# Side-chain changes in a nanobody designed against a DUF5615 protein

A surface that mixes leucines and prolines with charged and hydroxyl-bearing side chains poses a double problem: a binder must cover the apolar groups without leaving the polar ones short of partners. The site considered here, on a DUF5615 domain-containing protein from Spirosoma, was of this kind. All structures and outcomes below came from computation, and none was measured.

Target sequence: MNVLLDEQIDVRMKLALQEFSACTVQDKGWLGVKNGVLRERLNQEGFRFFITADKNIPFQQNLTLTNFTIILLDTPTLLWPHQQQFIPKLTTLLTLPPETLVKIVHISVEGLSRGKKIASLKILLEPEQILFL

Starting nanobody (VHH): QVQLQESGGGLVQPGGSLRLSCAASGSLLSALLTGWYRQDPGKGRELVALILSDGDTFYAGSVKGRFTISRDNAKNTVYLEMSSLKPEDTAVYYCNAILRLGIGNYEYFWGQGTQVTVSS

In silico complex, binder last:
């Protein structure tokens, strides 16, 4: 197991990321599981990455207990045309070595998006900023 | 086969500067990620900086604004410019490159490391 997709992530992302053995919380039967239990299951099954569009970033209260990297897709909408534009950044970031020990990677939109086209994507690495909450 | 060799480490006073180089024996043009990590004895490797194939860069919060990663594709070399060095920057610094050899087939390359010591 390598990559778990949160429930806000379009199921087509699973196919787009299949070379990384991506699966969904629905595939695991983990829909509705509370964040504390979900974190423990991710740790126990050895997931490297959790991809979410939840801007309230799951697990942020307990990042020291998290053994995986959270990737936040700060997408304008949950529609597939927006989500699919994250794929190039995702396929690169999913190759991060296990030694990285990065807690949160935020992929944000920079500039003004027009219709379904995202202007540009910027990647932020901010584990220390989360600890100030 | 790619081999990575770090250089440029040494002893420097607090507030000083160093430039680390990571020379590759093969092409880094196809590398998805290259980066710098650092390690104290008995601890895991800490990410310091990354540069992606599209040129986007990332920095650990502890070094942001003080360190700069760059890549010179003509020389097959990745650099880490370090300024305003602090005693807590003391570590062995490693470079890393990740190449995609095929669908689902990635290879990870690490250098041997270069020591940076920040001490008065």
């Amino acid at each position: 197991m390598n990559v778990l997709l949160d429930e806000q992530i379009d199921v087509r992302m699973k196919l787009a990321l299949q070379e990384f053995s991506a699966c969904t919380v629905q595939d695991k039967g983990w829909l509705g599981v509370k964040n504390g239990v979900l974190r423990e299951r991710l740790n126990q099954e050895g997931f490297r990455f959790f991809i979410t569009a939840d801007k309230n970033i799951p697990f942020q209260q307990n990042l020291t207990l998290t053994n995986f990297t959270i990737i936040l897709l700060d997408t304008p909408t949950l529609l597939w045309p927006h989500q699919q534009q994250f794929i190039p950044k995702l396929t690169t970031l999913l190759t991060l070595p296990p030694e990285t020990l990065v807690k949160i990677v935020h992929i944000s939109v920079e500039g003004l998006s027009r219709g379904k086209k995202i202007a540009s994507l910027k990647i932020l690495l901010e584990p220390e900023q989360i600890l100030f909450l | 086969q790619v081999q990575l060799q770090e250089s440029g480490g040494g002893l420097v006073q607090p507030g000083g500067s160093l430039r680390l180089s990571c020379a590759a024996s093969g092409s880094l043009l196809s590398a998805l990620l290259t980066g710098w990590y650092r390690q104290d004895p008995g601890k895991g490797r800490e990410l310091v900086a990354l540069i992606l194939s599209d040129g986007d860069t990332f920095y650990a919060g502890s070094v942001k604004g003080r360190f700069t990663i760059s890549r010179d594709n003509a020389k097959n070399t990745v650099y880490l410019e370090m300024s305003s060095l602090k005693p807590e920057d003391t570590a062995v610094y490693y470079c890393n490159a990740i190449l995609r050899l095929g669908i689902g087939n990635y290879e990870y390359f690490w250098g041997q490391g270069t020591q940076v010591t920040v001490s008065s």

Numbering runs sequentially along each chain, without an antibody scheme. Residues belong to the binder unless marked as the target's. Each round was compared with the template, the best design up to that point.

## Round 1: D56S

D56, in CDR2, formed salt bridges with target K89 and K122. With serine there, the binder was predicted to bind less readily. S56 only grazed target K89, probably because a short, neutral side chain could not replace a carboxylate between two lysines.

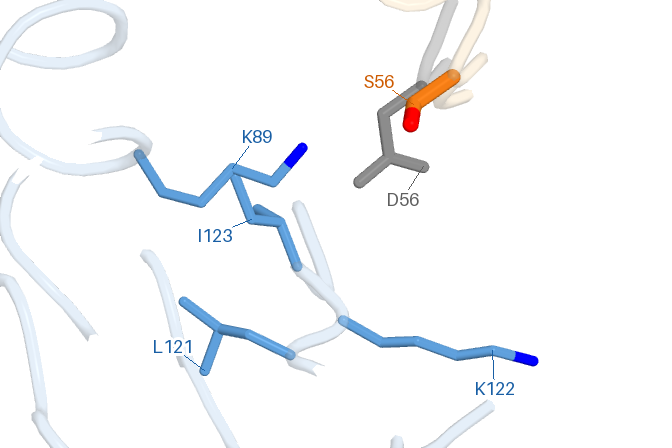
D56S beside target K89, L121, K122 and I123, with the old side chain gray, the new one orange and target residues blue. In every panel, a dashed line is a polar contact in that particular model; only those that persist from model to model count as bonds in the text.

## Round 2: L32Y

L32, in CDR1, lay in marginal contact with target T92 and T95. The tyrosine variant was predicted to be a much worse binder. It had no reliable placement on the target; the larger ring may not have fitted beside the target helix.

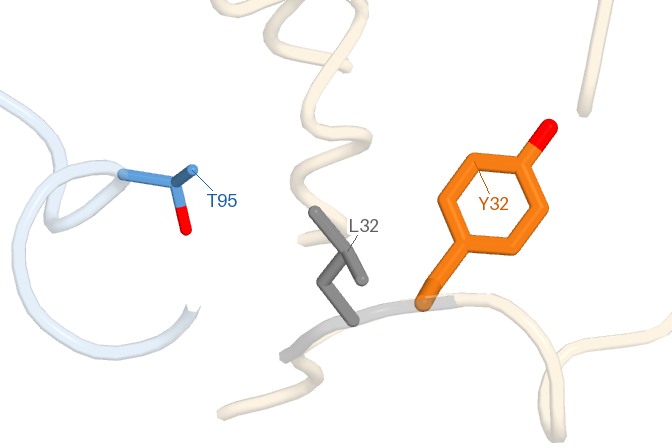
L32Y near target T95, with the variant laid onto the template's pose.

## Round 3: I98S

I98, in CDR3, rested against target T95 and P97. The computed verdict on I98S was reduced binding. No dependable binding mode emerged, suggesting that serine offered too little carbon surface to the threonine methyl and proline ring.

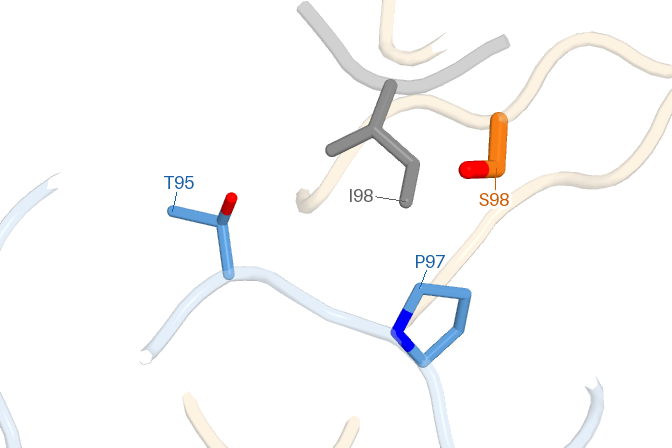
I98S with target T95 and P97.

## Round 4: N96D

N96, in CDR3, only brushed target P97. The aspartate variant was expected to bind about as before, and the template was kept. D96 made no persistent target contact, which may explain why the added charge mattered little.

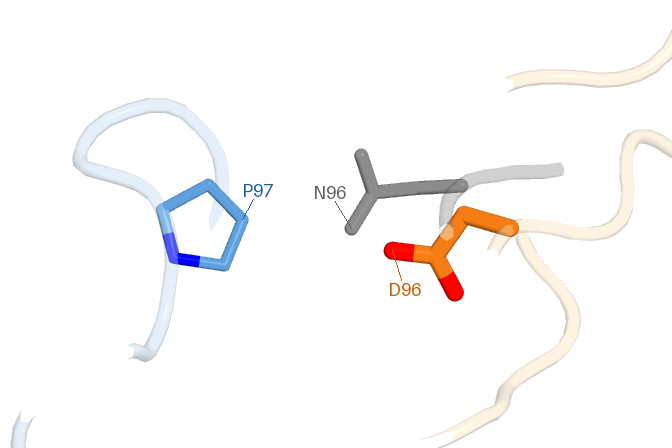
N96D with target P97.

## Round 5: L33V/I98K

L33, in CDR1, lay against target T92 and L96, and I98 against target T95 and P97. The double variant was modelled as a much worse binder, and its position on the target was uncertain. A shortened side chain at 33 or a charge on a largely apolar patch at 98 could each have been responsible.

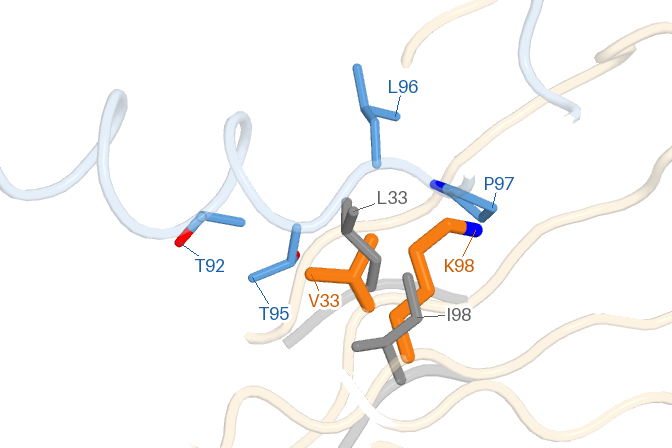
L33V/I98K with target T92, T95, L96 and P97, the variant laid onto the template's pose.

## Round 6: I98Q

The contact of I98 with target T95 and P97 was altered again, this time alone. The predicted verdict on glutamine was greatly reduced binding. No trustworthy pose was obtained. A long, flexible side chain ending in an amide presumably suited this patch poorly.

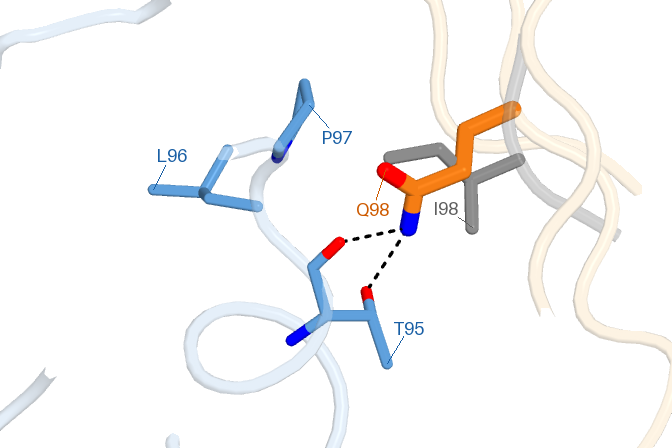
I98Q with target T95, L96 and P97.

## Round 7: L33I

Leucine 33, which touched target T92 and L96, was exchanged for its isomer. The binder was now predicted to bind more readily, and L33I entered the template.

The pose shifted, leaving I33 only glancing against target T95. Y108 gained packing on target L96 and P98, while L52 lost its packing on target T92 and I98 loosened from target T95 and P97. The benefit may have come from reseating the binder, since residue 33's own contacts did not explain it.

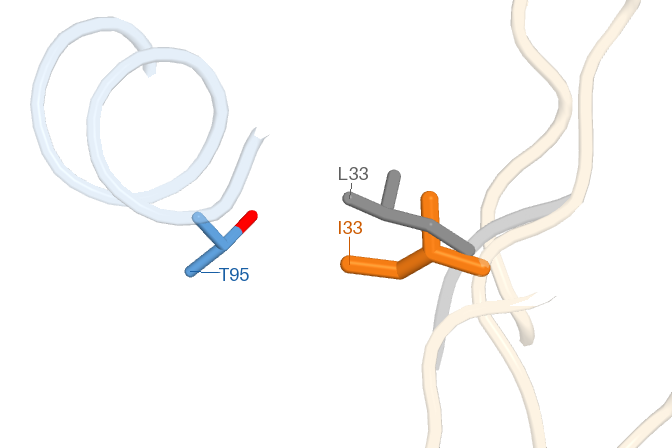
L33I near target T95, with the old binder laid onto the new pose.

## Round 8: F58Y/R100L

F58, in CDR2, now leaned on target K89 and L133, while R100, in CDR3, formed a salt bridge with target E19. Changing both gave what was predicted to be a far poorer binder, with no well-defined pose. Removal of the ion pair was a plausible cause, although the added hydroxyl at 58 was not tested separately.

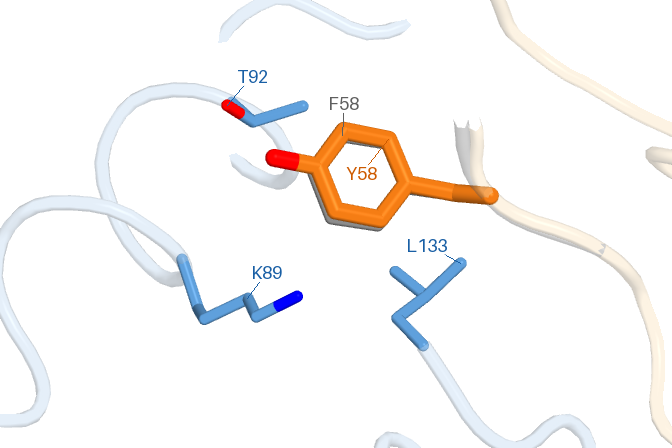
F58Y with target K89, T92 and L133, the variant laid onto the template's pose.

## Round 9: I98L

In this template, I98 made only light contact with target T95, L96 and P97. The computed verdict on I98L was sharply reduced binding. The variant could not be placed with confidence. Because leucine matches isoleucine in size and hydrophobicity, shape probably mattered, particularly the branch at the β-carbon.

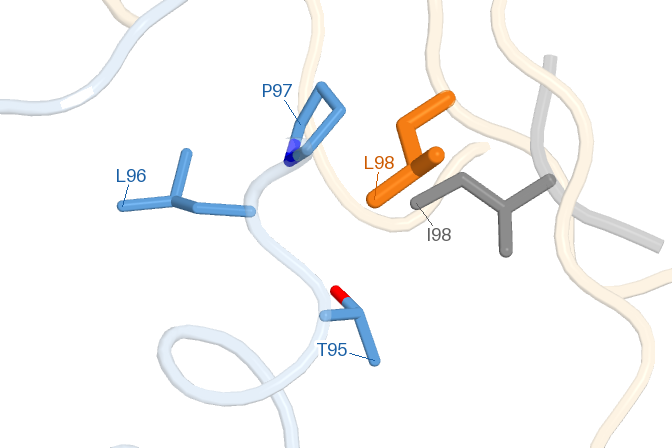
I98L with target T95, L96 and P97.

## Round 10: F58G

Glycine removed the ring that F58 had laid against target K89 and L133. The binder was predicted to bind more readily, and F58G was carried forward.

G58 skimmed target L131, F132 and L133. New packing appeared between I33 and target T92, L47 and target T100, and I98 and target T95. Losing the ring may have let the rest of the binding face settle closer.

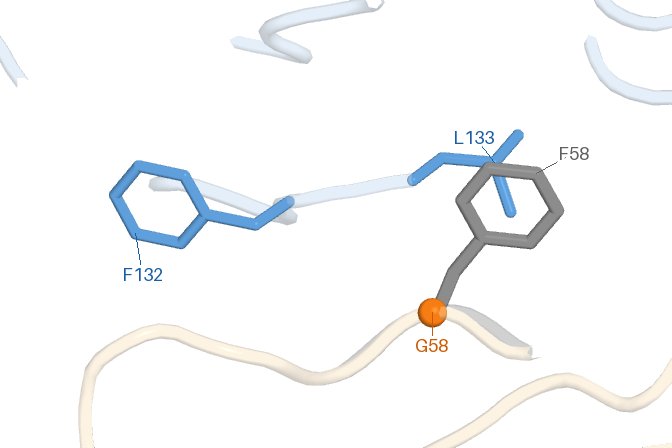
F58G with target F132 and L133, the old binder laid onto the new pose.

## Round 11: Y59I/Y106K

Y59, in CDR2, shared a backbone hydrogen bond with target F132. Y106, in CDR3, hydrogen-bonded to target E19 and covered target F20 and T95. The pair was modelled as a roughly neutral change and was not adopted.

I59 bonded instead to the backbone of target I123 and L125, an interaction that needs no particular side chain. K106 kept only the contact with target T95, which R100 also picked up. Gains and losses may have offset each other.

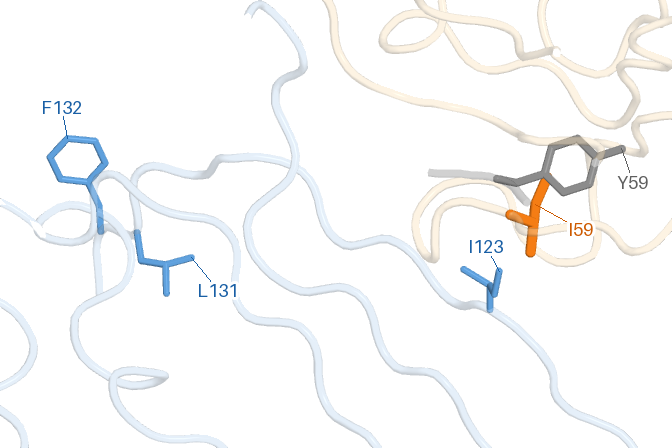
Y59I with target I123, L131 and F132.

## Round 12: R100F

R100, the salt-bridge partner of target E19, became phenylalanine. The predicted verdict was greatly reduced binding. In a shifted pose, F100 lay on target T95 and I103 reached target N2 and F20, but Y37 and L47 lost their packing on target T100. Together with round 8, this suggested that apolar contact could not replace the ion pair.

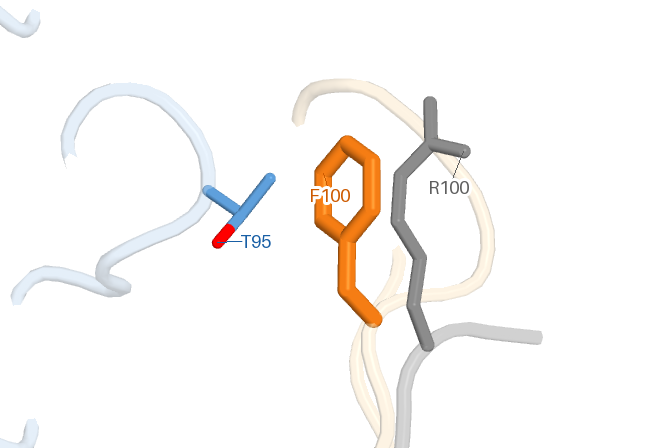
R100F near target T95, with the old binder laid onto the new pose.

## Round 13: T57M

T57, in CDR2, was at the fringe of target F132 and L133. With methionine, the binder was expected to bind much as before, so the template stood. M57 remained just as peripheral, its extra length apparently finding nothing to fill.

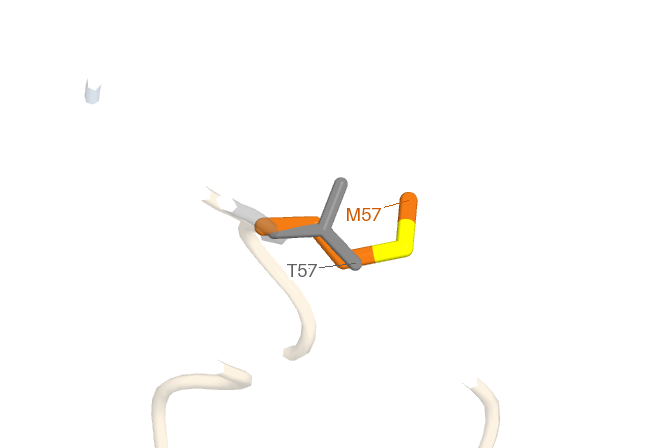
T57M, with no target residue close enough to be drawn.

## Round 14: Y108F

Y108, in CDR3, hydrogen-bonded to the backbone of target T95 and lay over target P97 and P98. The phenylalanine variant was predicted to be a worse binder. F108 retained only the contact with target P97, and the pose moved, bringing CDR2 toward target I123 and L125. The missing hydroxyl had probably anchored the ring at the end of the target helix.

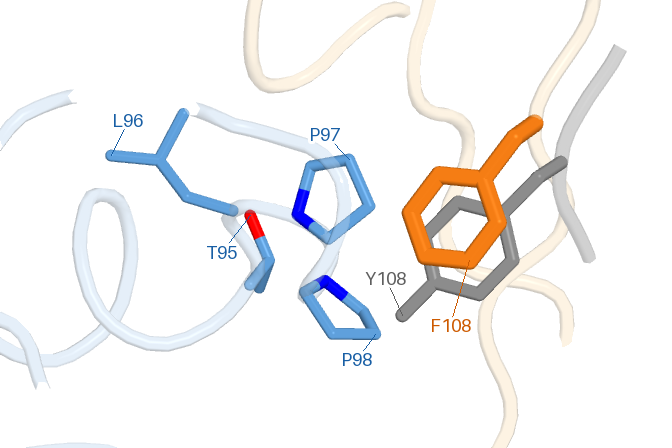
Y108F with target T95, L96, P97 and P98.

## Round 15: Y59F/Y108M

Y59 was backbone-bonded to target F132, and Y108 engaged target T95, P97 and P98. The computed verdict on changing both was reduced binding. The pose again shifted, with F59 bonding to the backbone of target L125 and M108 touching target P97 and E99. As in round 14, the hydrogen bond to target T95 was gone, making it the likeliest common cause.

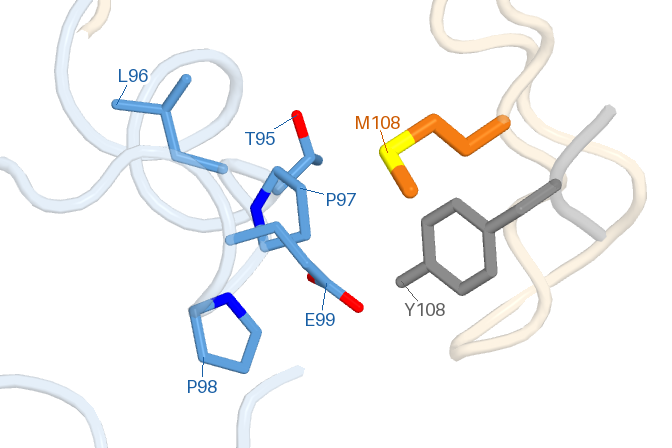
Y108M with target T95, L96, P97, P98 and E99.

## Round 16: T34I/I98T

T34, in CDR1, had no lasting target contact, whereas I98 rested on target T95 and L96. With both changed, the binder was predicted to bind far more readily, and the pair joined the template.

I34 still made no steady target contact, and T98 packed on target T95. L52 gained target I123, while Y59 and G61 exchanged their backbone partners, target F132 and I130, for target L125. Similar movements had accompanied poorer predictions, so these did not explain the gain alone. Threonine preserved the β-branch that serine, lysine, glutamine and leucine lacked, and I34 may have stabilized the binder internally. Neither change was isolated.

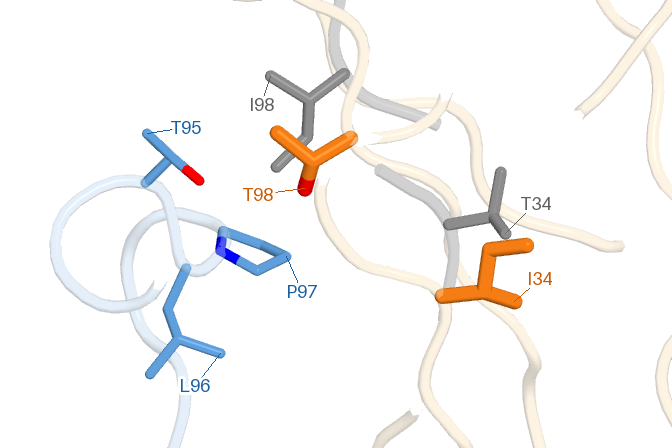
T34I/I98T with target T95, L96 and P97.

## Round 17: G102A

G102, in CDR3, just reached target E19. Alanine was modelled as an essentially neutral change and was not retained. A102 had no consistent target contact, so the loop seemed to accommodate a methyl group without using it.

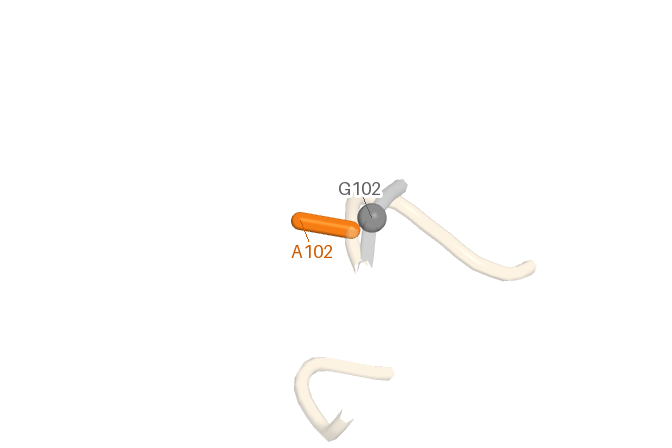
G102A, with no target residue close enough to be drawn.

## Round 18: I33L

I33, now seated on target T92 and L96, was returned to leucine. The predicted verdict was about unchanged binding, and isoleucine stayed. L33 touched the same two residues, suggesting that the advantage in round 7 had depended on the earlier template.

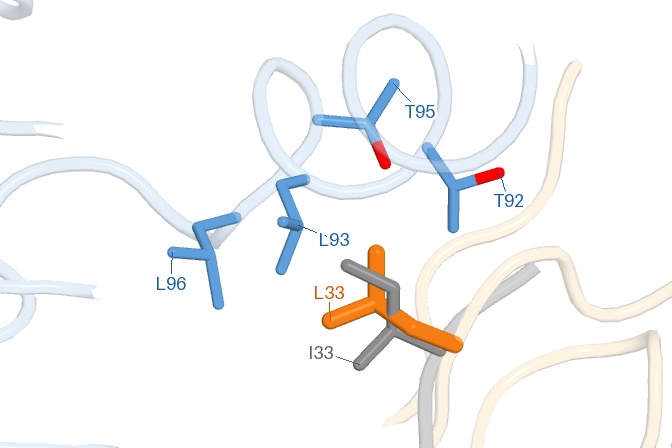
I33L with target T92, L93, T95 and L96.

## The best design

The best design came from round 16 and carried L33I/T34I/F58G/I98T. It was predicted to bind far better than the starting nanobody, with a confidently modelled interface.

Final sequence: QVQLQESGGGLVQPGGSLRLSCAASGSLLSALIIGWYRQDPGKGRELVALILSDGDTGYAGSVKGRFTISRDNAKNTVYLEMSSLKPEDTAVYYCNATLRLGIGNYEYFWGQGTQVTVSS

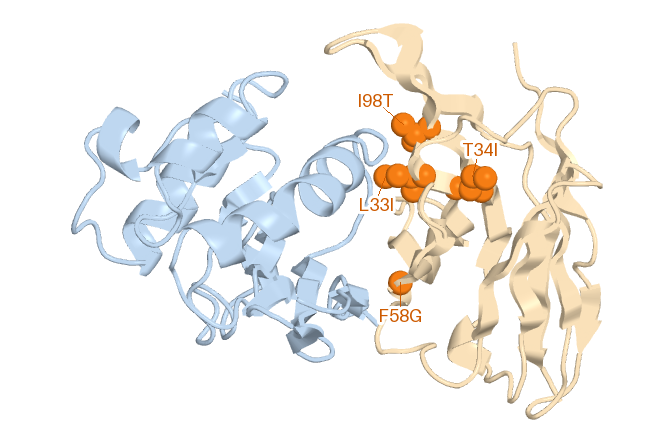
The final complex, with the target pale blue, the binder pale orange and side chains differing from the start as orange spheres.

## What this target wants from a binder

The predictions favored compact, well-shaped side chains over the target's T92–P98 stretch: isoleucine or leucine at binder position 33, a β-branched residue at 98 (best as threonine accompanied by I34), and tyrosine at 108, offering a ring to the prolines and a hydroxyl to the backbone of target T95. They also favored complementary charges on either side, with R100 meeting target E19 and D56 meeting target K89.

Framework residues Y37, L47 and W110 covered the adjoining target loop in the final model, and Y59 and G61 bonded to the backbone of target L125, although the contribution of these contacts was not isolated. Glycine was preferred to phenylalanine at 58, while the changes at 57, 96 and 102 made little difference. The predictions argued against tyrosine at 32, side chains without a β-branch at 98, loss of the hydroxyl at 108, and removal of the charge at 56 or 100.